Designing a minibinder against peptidyl-tRNA hydrolase

The target is a peptidyl-tRNA hydrolase from Meliponini, the stingless bees. Its binding site combines a largely nonpolar helical surface with a neighbouring strand and several loops.

Target sequence: MKYRNKNQCGERKSNKSINPLINRRQPDPLQYVFYAILNTDLQMNQGIAAANIAIALMFLYNKLETNNVKCQYIDCWKRNGQRIIILKGYDHKHLKYLQEEVKFLALGTYVVRNKWNRNGTIKVLAVFGQKEYLQEVFEGLSYLR

Starting binder, 71 residues: MKEKLILTKEEKELLKKGLNNKNPILILALGYAIENGDLAEISFSPEELEDIYEKEKDAMEAFIDDAIIVD

Co-folded model of the target and the binder:
Amino acid sequence: MKYRNKNQCGERKSNKSINPLINRRQPDPLQYVFYAILNTDLQMNQGIAAANIAIALMFLYNKLETNNVKCQYIDCWKRNGQRIIILKGYDHKHLKYLQEEVKFLALGTYVVRNKWNRNGTIKVLAVFGQKEYLQEVFEGLSYLR
Amino acid sequence: MKEKLILTKEEKELLKKGLNNKNPILILALGYAIENGDLAEISFSPEELEDIYEKEKDAMEAFIDDAIIVD
């Protein structure tokens, strides 16, 4: 019963800021988030999908945590509720498209691919970064559920 | 007849290390899948993570250990 704090580092919607120049306060502390986008065309069962999601996110986490600059964003993510958002992607091409769309917005990405061919189909795309920048890329995707 | 994970050695070690260290990402992904819950947009409190870990750690470990390993 105690839930409390997922606190609001940012209400992220566009509240009614009428003039952006007048809104000089920095936003509340940025919400960093992991996204995992699952390739539903592969029709993985739930346990297999979950494990591949975990692999993708954990490799990405380790890559960022050991980076001398980016580890500070992981520390912030840990303090701000450890948000993870899992979404459905349509197929390999869609995940490739999303990977390109976040290429310069994300703090890091990682993909888990099928292992039995040389150009393996992407099973999961993991992305870490500021939610307010990333959410527009993923806005049209359904949650995994 | 249940499908098995197909992992590289590195991936298996990553998952096993995460399980041993109570990694929140692993607990959320695998523990949630074992319970058949909804994993949409959520964040768990430390107490919730510990509860999932305690309930599901043996099942998570068995699932990882039963994986088929490839290069």

All structures and binding changes here come from computer prediction rather than measurement. Each candidate edits the binder and is compared with the template, the best design so far.

Problem: Binder loop residue A40 rests against target Y143. What does A40G do?

Solution: Predicted binding is stronger, and the edit joins the template. G40 makes a backbone hydrogen bond with target I86 in place of the old contact. Glycine's flexibility probably lets the loop line up with the target strand.

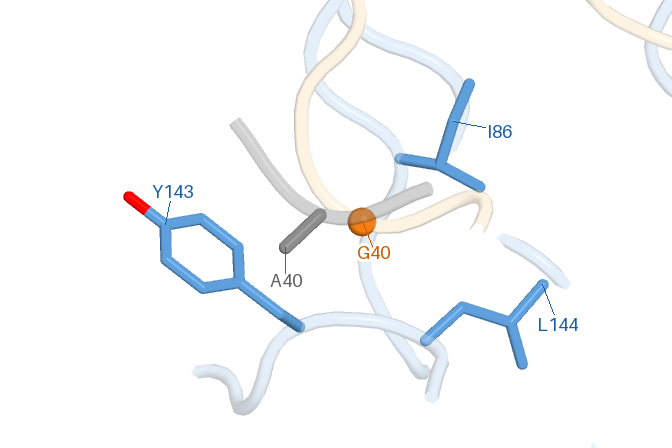
A40G beside target I86, Y143 and L144, with the old side chain gray, the new residue orange and target residues blue. Dashes in these pictures mark polar contacts in a single prediction; only those that persist from model to model count as bonds in the text.

Problem: I6, in a binder loop, lies against target W116. How does I6E fare?

Solution: The candidate is predicted to bind more weakly, so I6 stays. E6 still touches W116 and adds a hydrogen bond to it, while binder L14 loses target I55. The bond may not repay the cost of drawing a charge out of water.

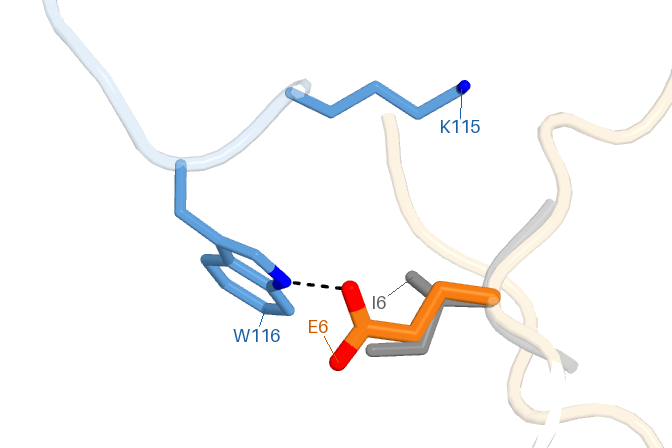
I6E with target K115 and W116.

Problem: Binder loop residue E41 forms a salt bridge with target R83 and touches target I85. What follows from E41V?

Solution: Predicted binding strengthens, and V41 is kept. It has no consistent target contact in this model, so the contacts do not explain the gain. Valine's preference for an extended backbone may help beside a strand.

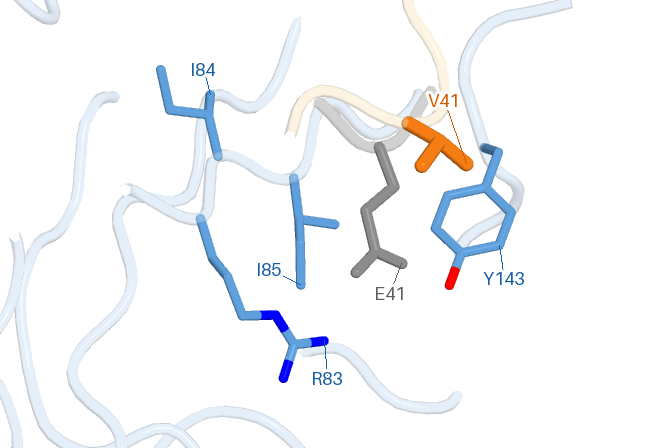
E41V with target R83, I84, I85 and Y143.

Problem: L14 in the binder's first helix touches target I55, M58 and F59, and A29 in its second touches target A54. What about L14V/A29L?

Solution: Both enter the template, with stronger predicted binding. V14 retains M58 and F59, while L29 reaches target I53 as well as A54. Leucine may fill spare nonpolar space, but neighbouring contacts also shift and neither edit is tested alone.

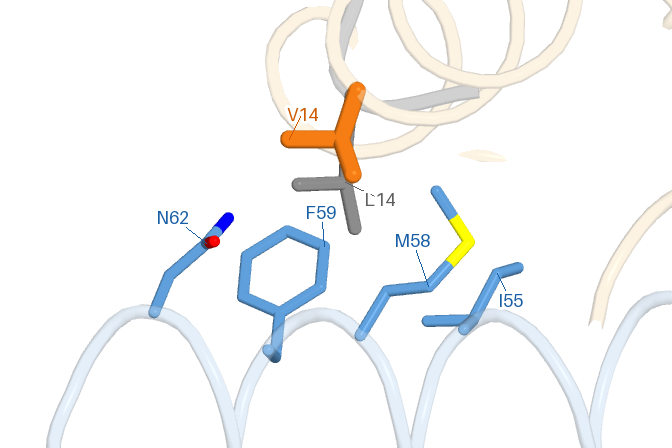
L14V with target I55, M58, F59 and N62.

Problem: E10 in the binder's first helix leans on target F59. What happens when E10K reverses its charge?

Solution: Predicted binding weakens, and the template stands. K10 still touches F59, so that contact does not explain the loss. A positive charge may be less welcome in the region of target K115.

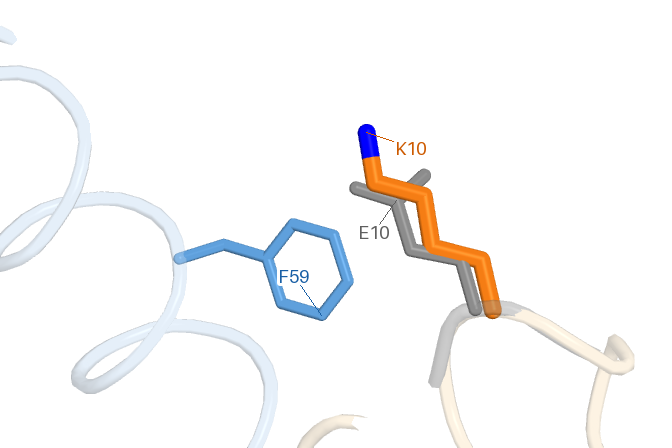
E10K with target F59.

Problem: In the binder's loops, I6 touches target K115 and W116, and N23 touches target M58. How does I6V/N23F compare?

Solution: It is set aside, with much weaker predicted binding. V6 keeps only W116, while F23 touches M58 and target Y61. The shorter valine or the bulky ring could unsettle the fit; their effects cannot be separated.

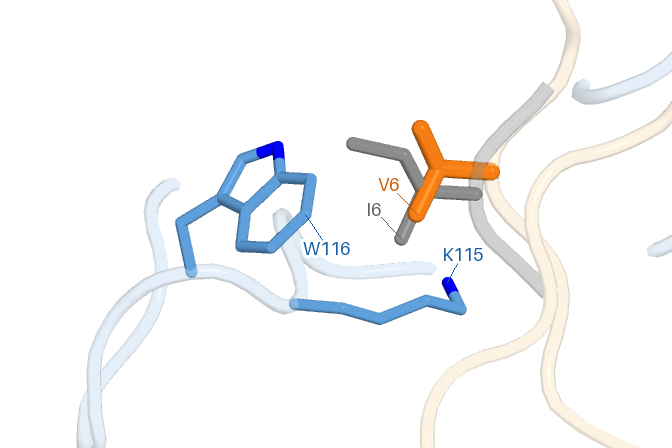
I6V with target K115 and W116.

Problem: L15 in the binder's first helix meets target I55, and F63 in its third covers target G47 and I48. What does L15N/F63W do?

Solution: Predicted binding is far weaker, and neither edit is kept. The binder cannot be placed reliably, so its new contacts are unknown. A polar group facing I55 or an oversized ring near G47 could be responsible.

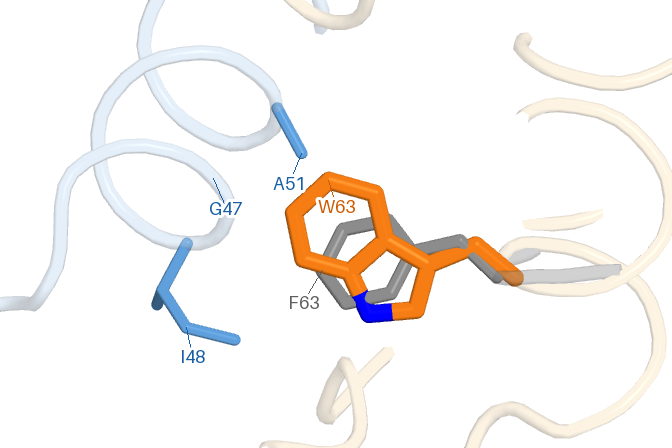
F63W laid onto the template's pose, with target G47, I48 and A51.

Problem: Binder loop residue E3 hydrogen bonds to target N45 and touches target I48, while binder I6 meets target K115 and W116. What comes of E3T/I6D?

Solution: Much weaker predicted binding leaves the template unchanged. T3 only grazes its partners, and D6 touches and hydrogen bonds to W116 but loses K115. As with I6E, an acid may suit this spot poorly, though the lost N45 bond could also matter.

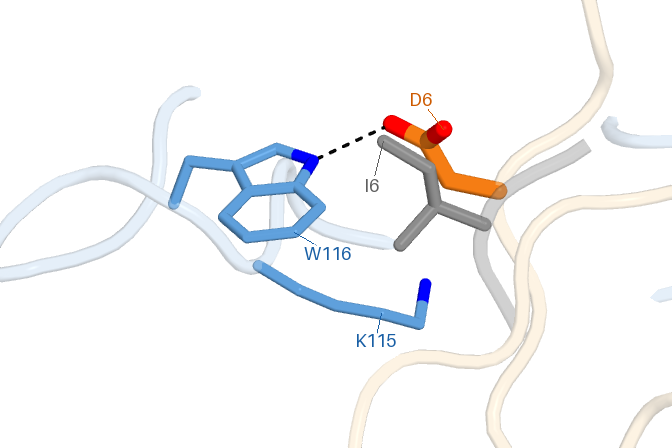
I6D with target K115 and W116.

Problem: In the binder's first helix, E10 and E11 touch target F59, and E11 also meets target I55 and forms a salt bridge with target K115. What about E10H/E11H?

Solution: Binding is predicted to be far weaker, so both glutamates stay. The histidines preserve the packing but not the salt bridge. Losing that charge pair is a plausible cause, although E11H is not tested alone.

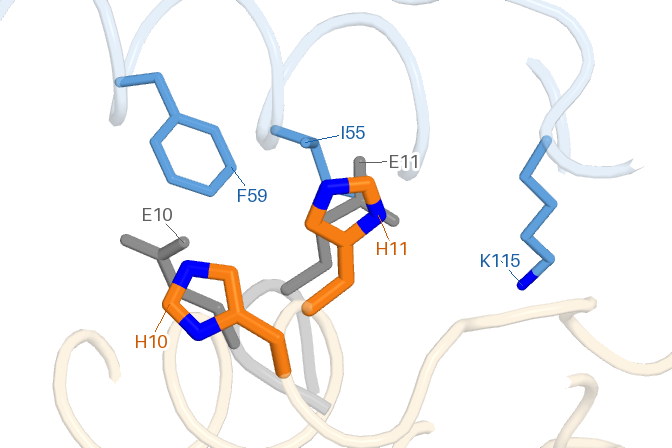
E10H/E11H with target I55, F59 and K115.

Problem: In the same binder helix, E10 touches target F59, and V14 touches target M58 and F59. How does E10M/V14P fare?

Solution: The pair greatly weakens predicted binding and is dropped. The binder shifts: M10 meets target W116, P14 keeps only F59, and binder E11 loses its salt bridge. Proline lacks the backbone hydrogen a helix needs and may distort it, though M10 could contribute.

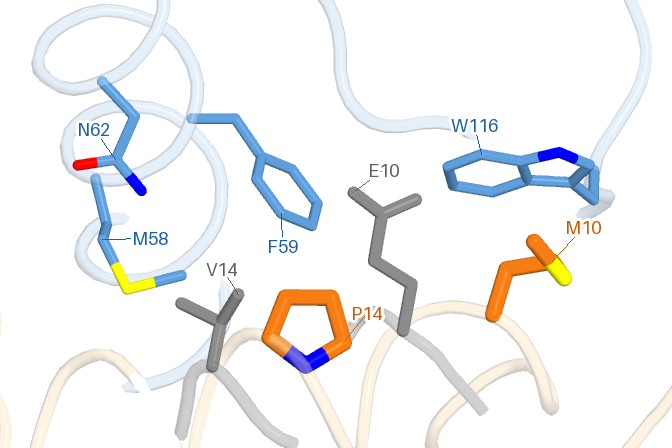
E10M/V14P with target M58, F59, N62 and W116.

Problem: In the binder's second helix, L26 brushes target A54 and M58, and L28 has no lasting target contact. What does L26V/L28S do?

Solution: Predicted binding is stronger, making this the template. V26 settles against M58, S28 grazes target I84, and binder P24 gains target W77 and Q82. The smaller side chains may together let the helix reseat, even though some other contacts are lost.

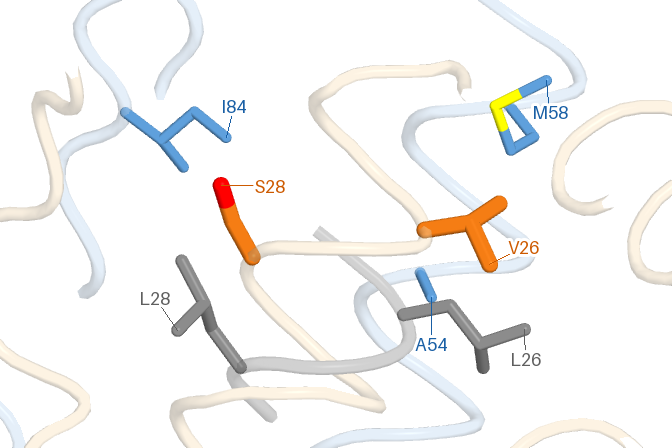
L26V/L28S with target A54, M58 and I84.

Problem: Binder loop residue S45 has no consistent partner on the target. What is the effect of S45D?

Solution: S45 stays, because predicted binding is weaker with aspartate. D45 finds no partner either, and binder L29 loses target A50. The local contacts offer no clear explanation.

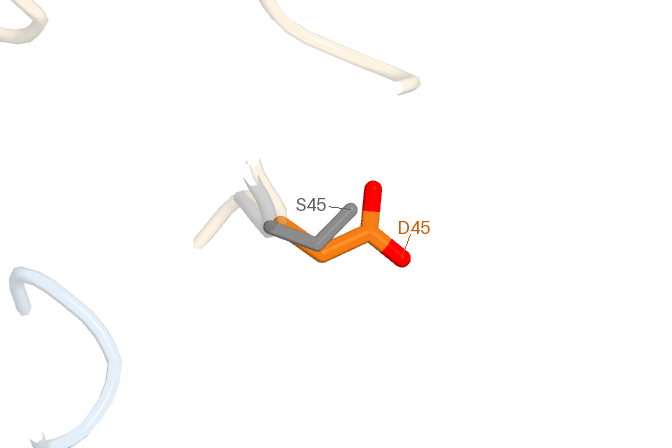
S45D, with no target residue near enough to draw.

Problem: Binder loop residue L39 touches target Q46, I86 and L144, while P46 in the binder's third helix has no stable contact. How does L39F/P46T compare?

Solution: The pair strengthens predicted binding and is carried forward. F39 keeps those partners, adds target A50 and forms a backbone hydrogen bond with target R145. T46 only skims target K78 and Q82. The ring may fill its pocket more fully, but the gain belongs to both edits together.

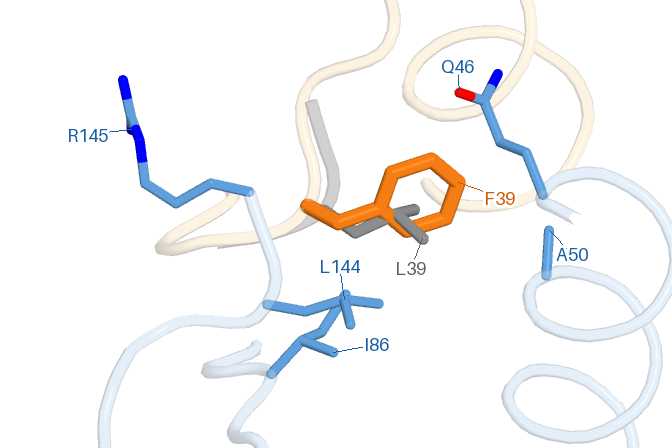
L39F with target Q46, A50, I86, L144 and R145.

Problem: Binder loop residue I42 shares a backbone hydrogen bond with target I84. What follows from I42A?

Solution: Predicted binding is weaker, and I42 remains. The bond survives, but binder L30 and I34 lose target A50. Isoleucine's branched side chain may brace the loop and the nearby helix.

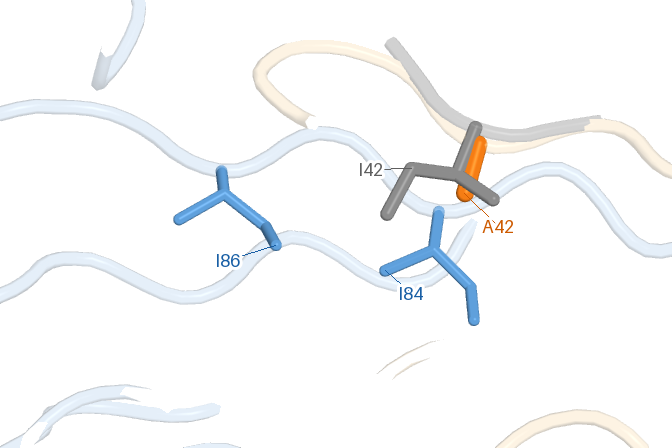
I42A with target I84 and I86.

Problem: I25 in the binder's second helix nestles among target F34, L57, M58, Y61 and W77. The backbone of binder loop residue F44 hydrogen bonds to target G81 and Q82. What about I25V/F44I?

Solution: With weaker predicted binding, the candidate is discarded. I44 preserves the backbone bonds, but V25 reaches only L57 and M58. An underfilled aromatic pocket is the likely reason, though an effect of F44I cannot be excluded.

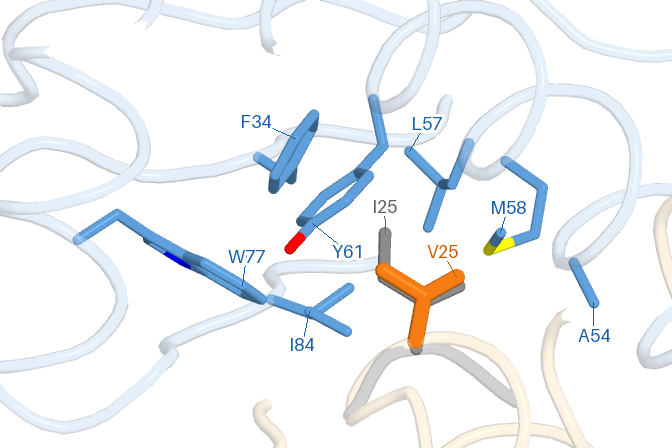
I25V with target F34, A54, L57, M58, Y61, W77 and I84.

Problem: P24 begins the binder's second helix, against target W77 and Q82. What does P24T do?

Solution: Predicted binding becomes much weaker, so proline stays. T24 hydrogen bonds to Q82 but loses W77, and binder L29 loses target I84. Proline's rigid ring probably both fits the tryptophan and sets the start of the helix.

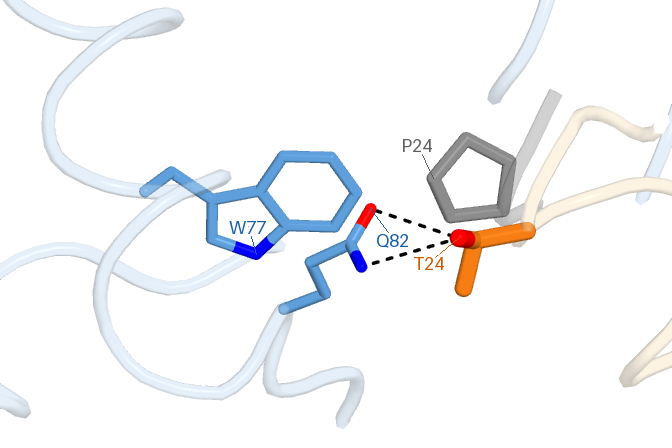
P24T with target W77 and Q82.

Problem: S28 in the binder's second helix lightly touches target I84. How does S28F fare?

Solution: Predicted binding is about the same, and the template keeps serine. F28 lies against target I84 and I86, but binder L29 loses I84 and binder G40 loses its backbone bond to I86. The gains and losses appear to cancel.

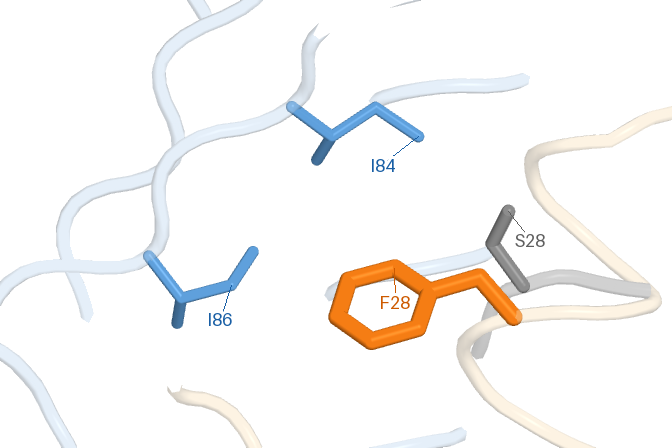
S28F with target I84 and I86.

Problem: L30 in the binder's second helix touches target A50, and F63 in its third covers target G47 and A51. What comes of L30K/F63H?

Solution: Predicted binding is far weaker, and both edits are dropped. Neither new residue holds a target contact, and binder E11 loses its salt bridge. This patch of glycine and alanines probably offers little to charged or polar side chains, though either edit could dominate.

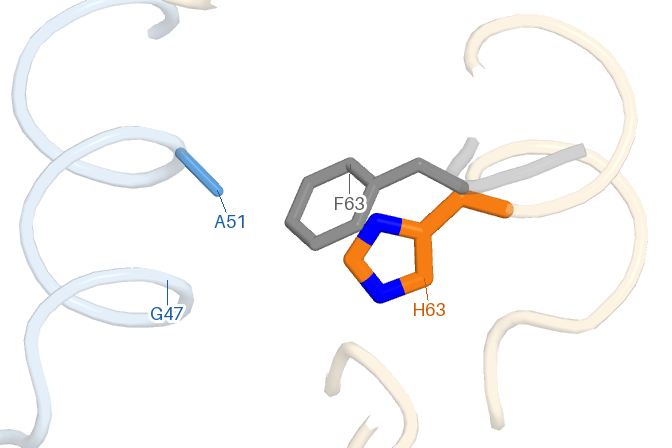
F63H with target G47 and A51.

The best design overall carries L14V/L26V/L28S/A29L/L39F/A40G/E41V/P46T. Its predicted binding is far stronger than the starting binder's, and its interface is modelled with confidence.

Final sequence: MKEKLILTKEEKEVLKKGLNNKNPIVISLLGYAIENGDFGVISFSTEELEDIYEKEKDAMEAFIDDAIIVD

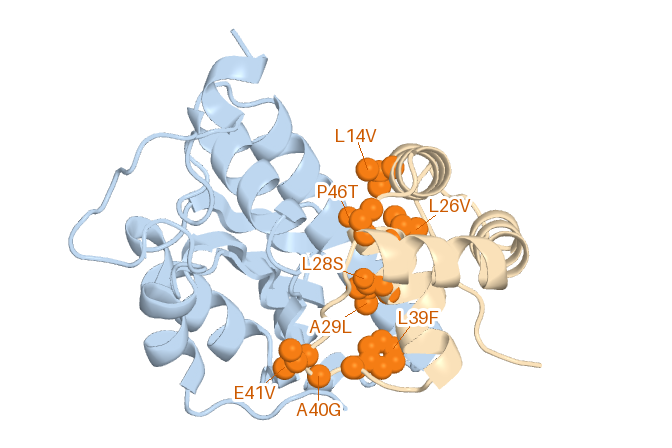
The final complex, with the target pale blue, the binder pale orange and side chains that differ from the start as orange spheres.

Against the target's helical surface, the predictions favor closely fitted nonpolar side chains. Binder P24 and I25 meet the aromatic pocket around target W77, binder L29, L30, F39 and F63 cover the stretch from target Q46 to A54, and binder V14, L15 and V26 continue across target I55, M58 and F59. At the edge, they favor glutamates at binder positions 10 and 11, the latter paired with target K115.

Along the target's strand and adjoining loop, they favor backbone hydrogen bonds from binder G40, I42 and F44, with glycine at 40 and branched nonpolar side chains at 41 and 42. Binder position 28 tolerates either serine or phenylalanine.

Single edits argue against an acid at binder position 6 or 45, lysine at 10, threonine at 24 and alanine at 42. Paired edits suggest, less certainly, avoiding proline inside the first helix, a smaller residue at 25 and polar residues at 15, 30 or 63.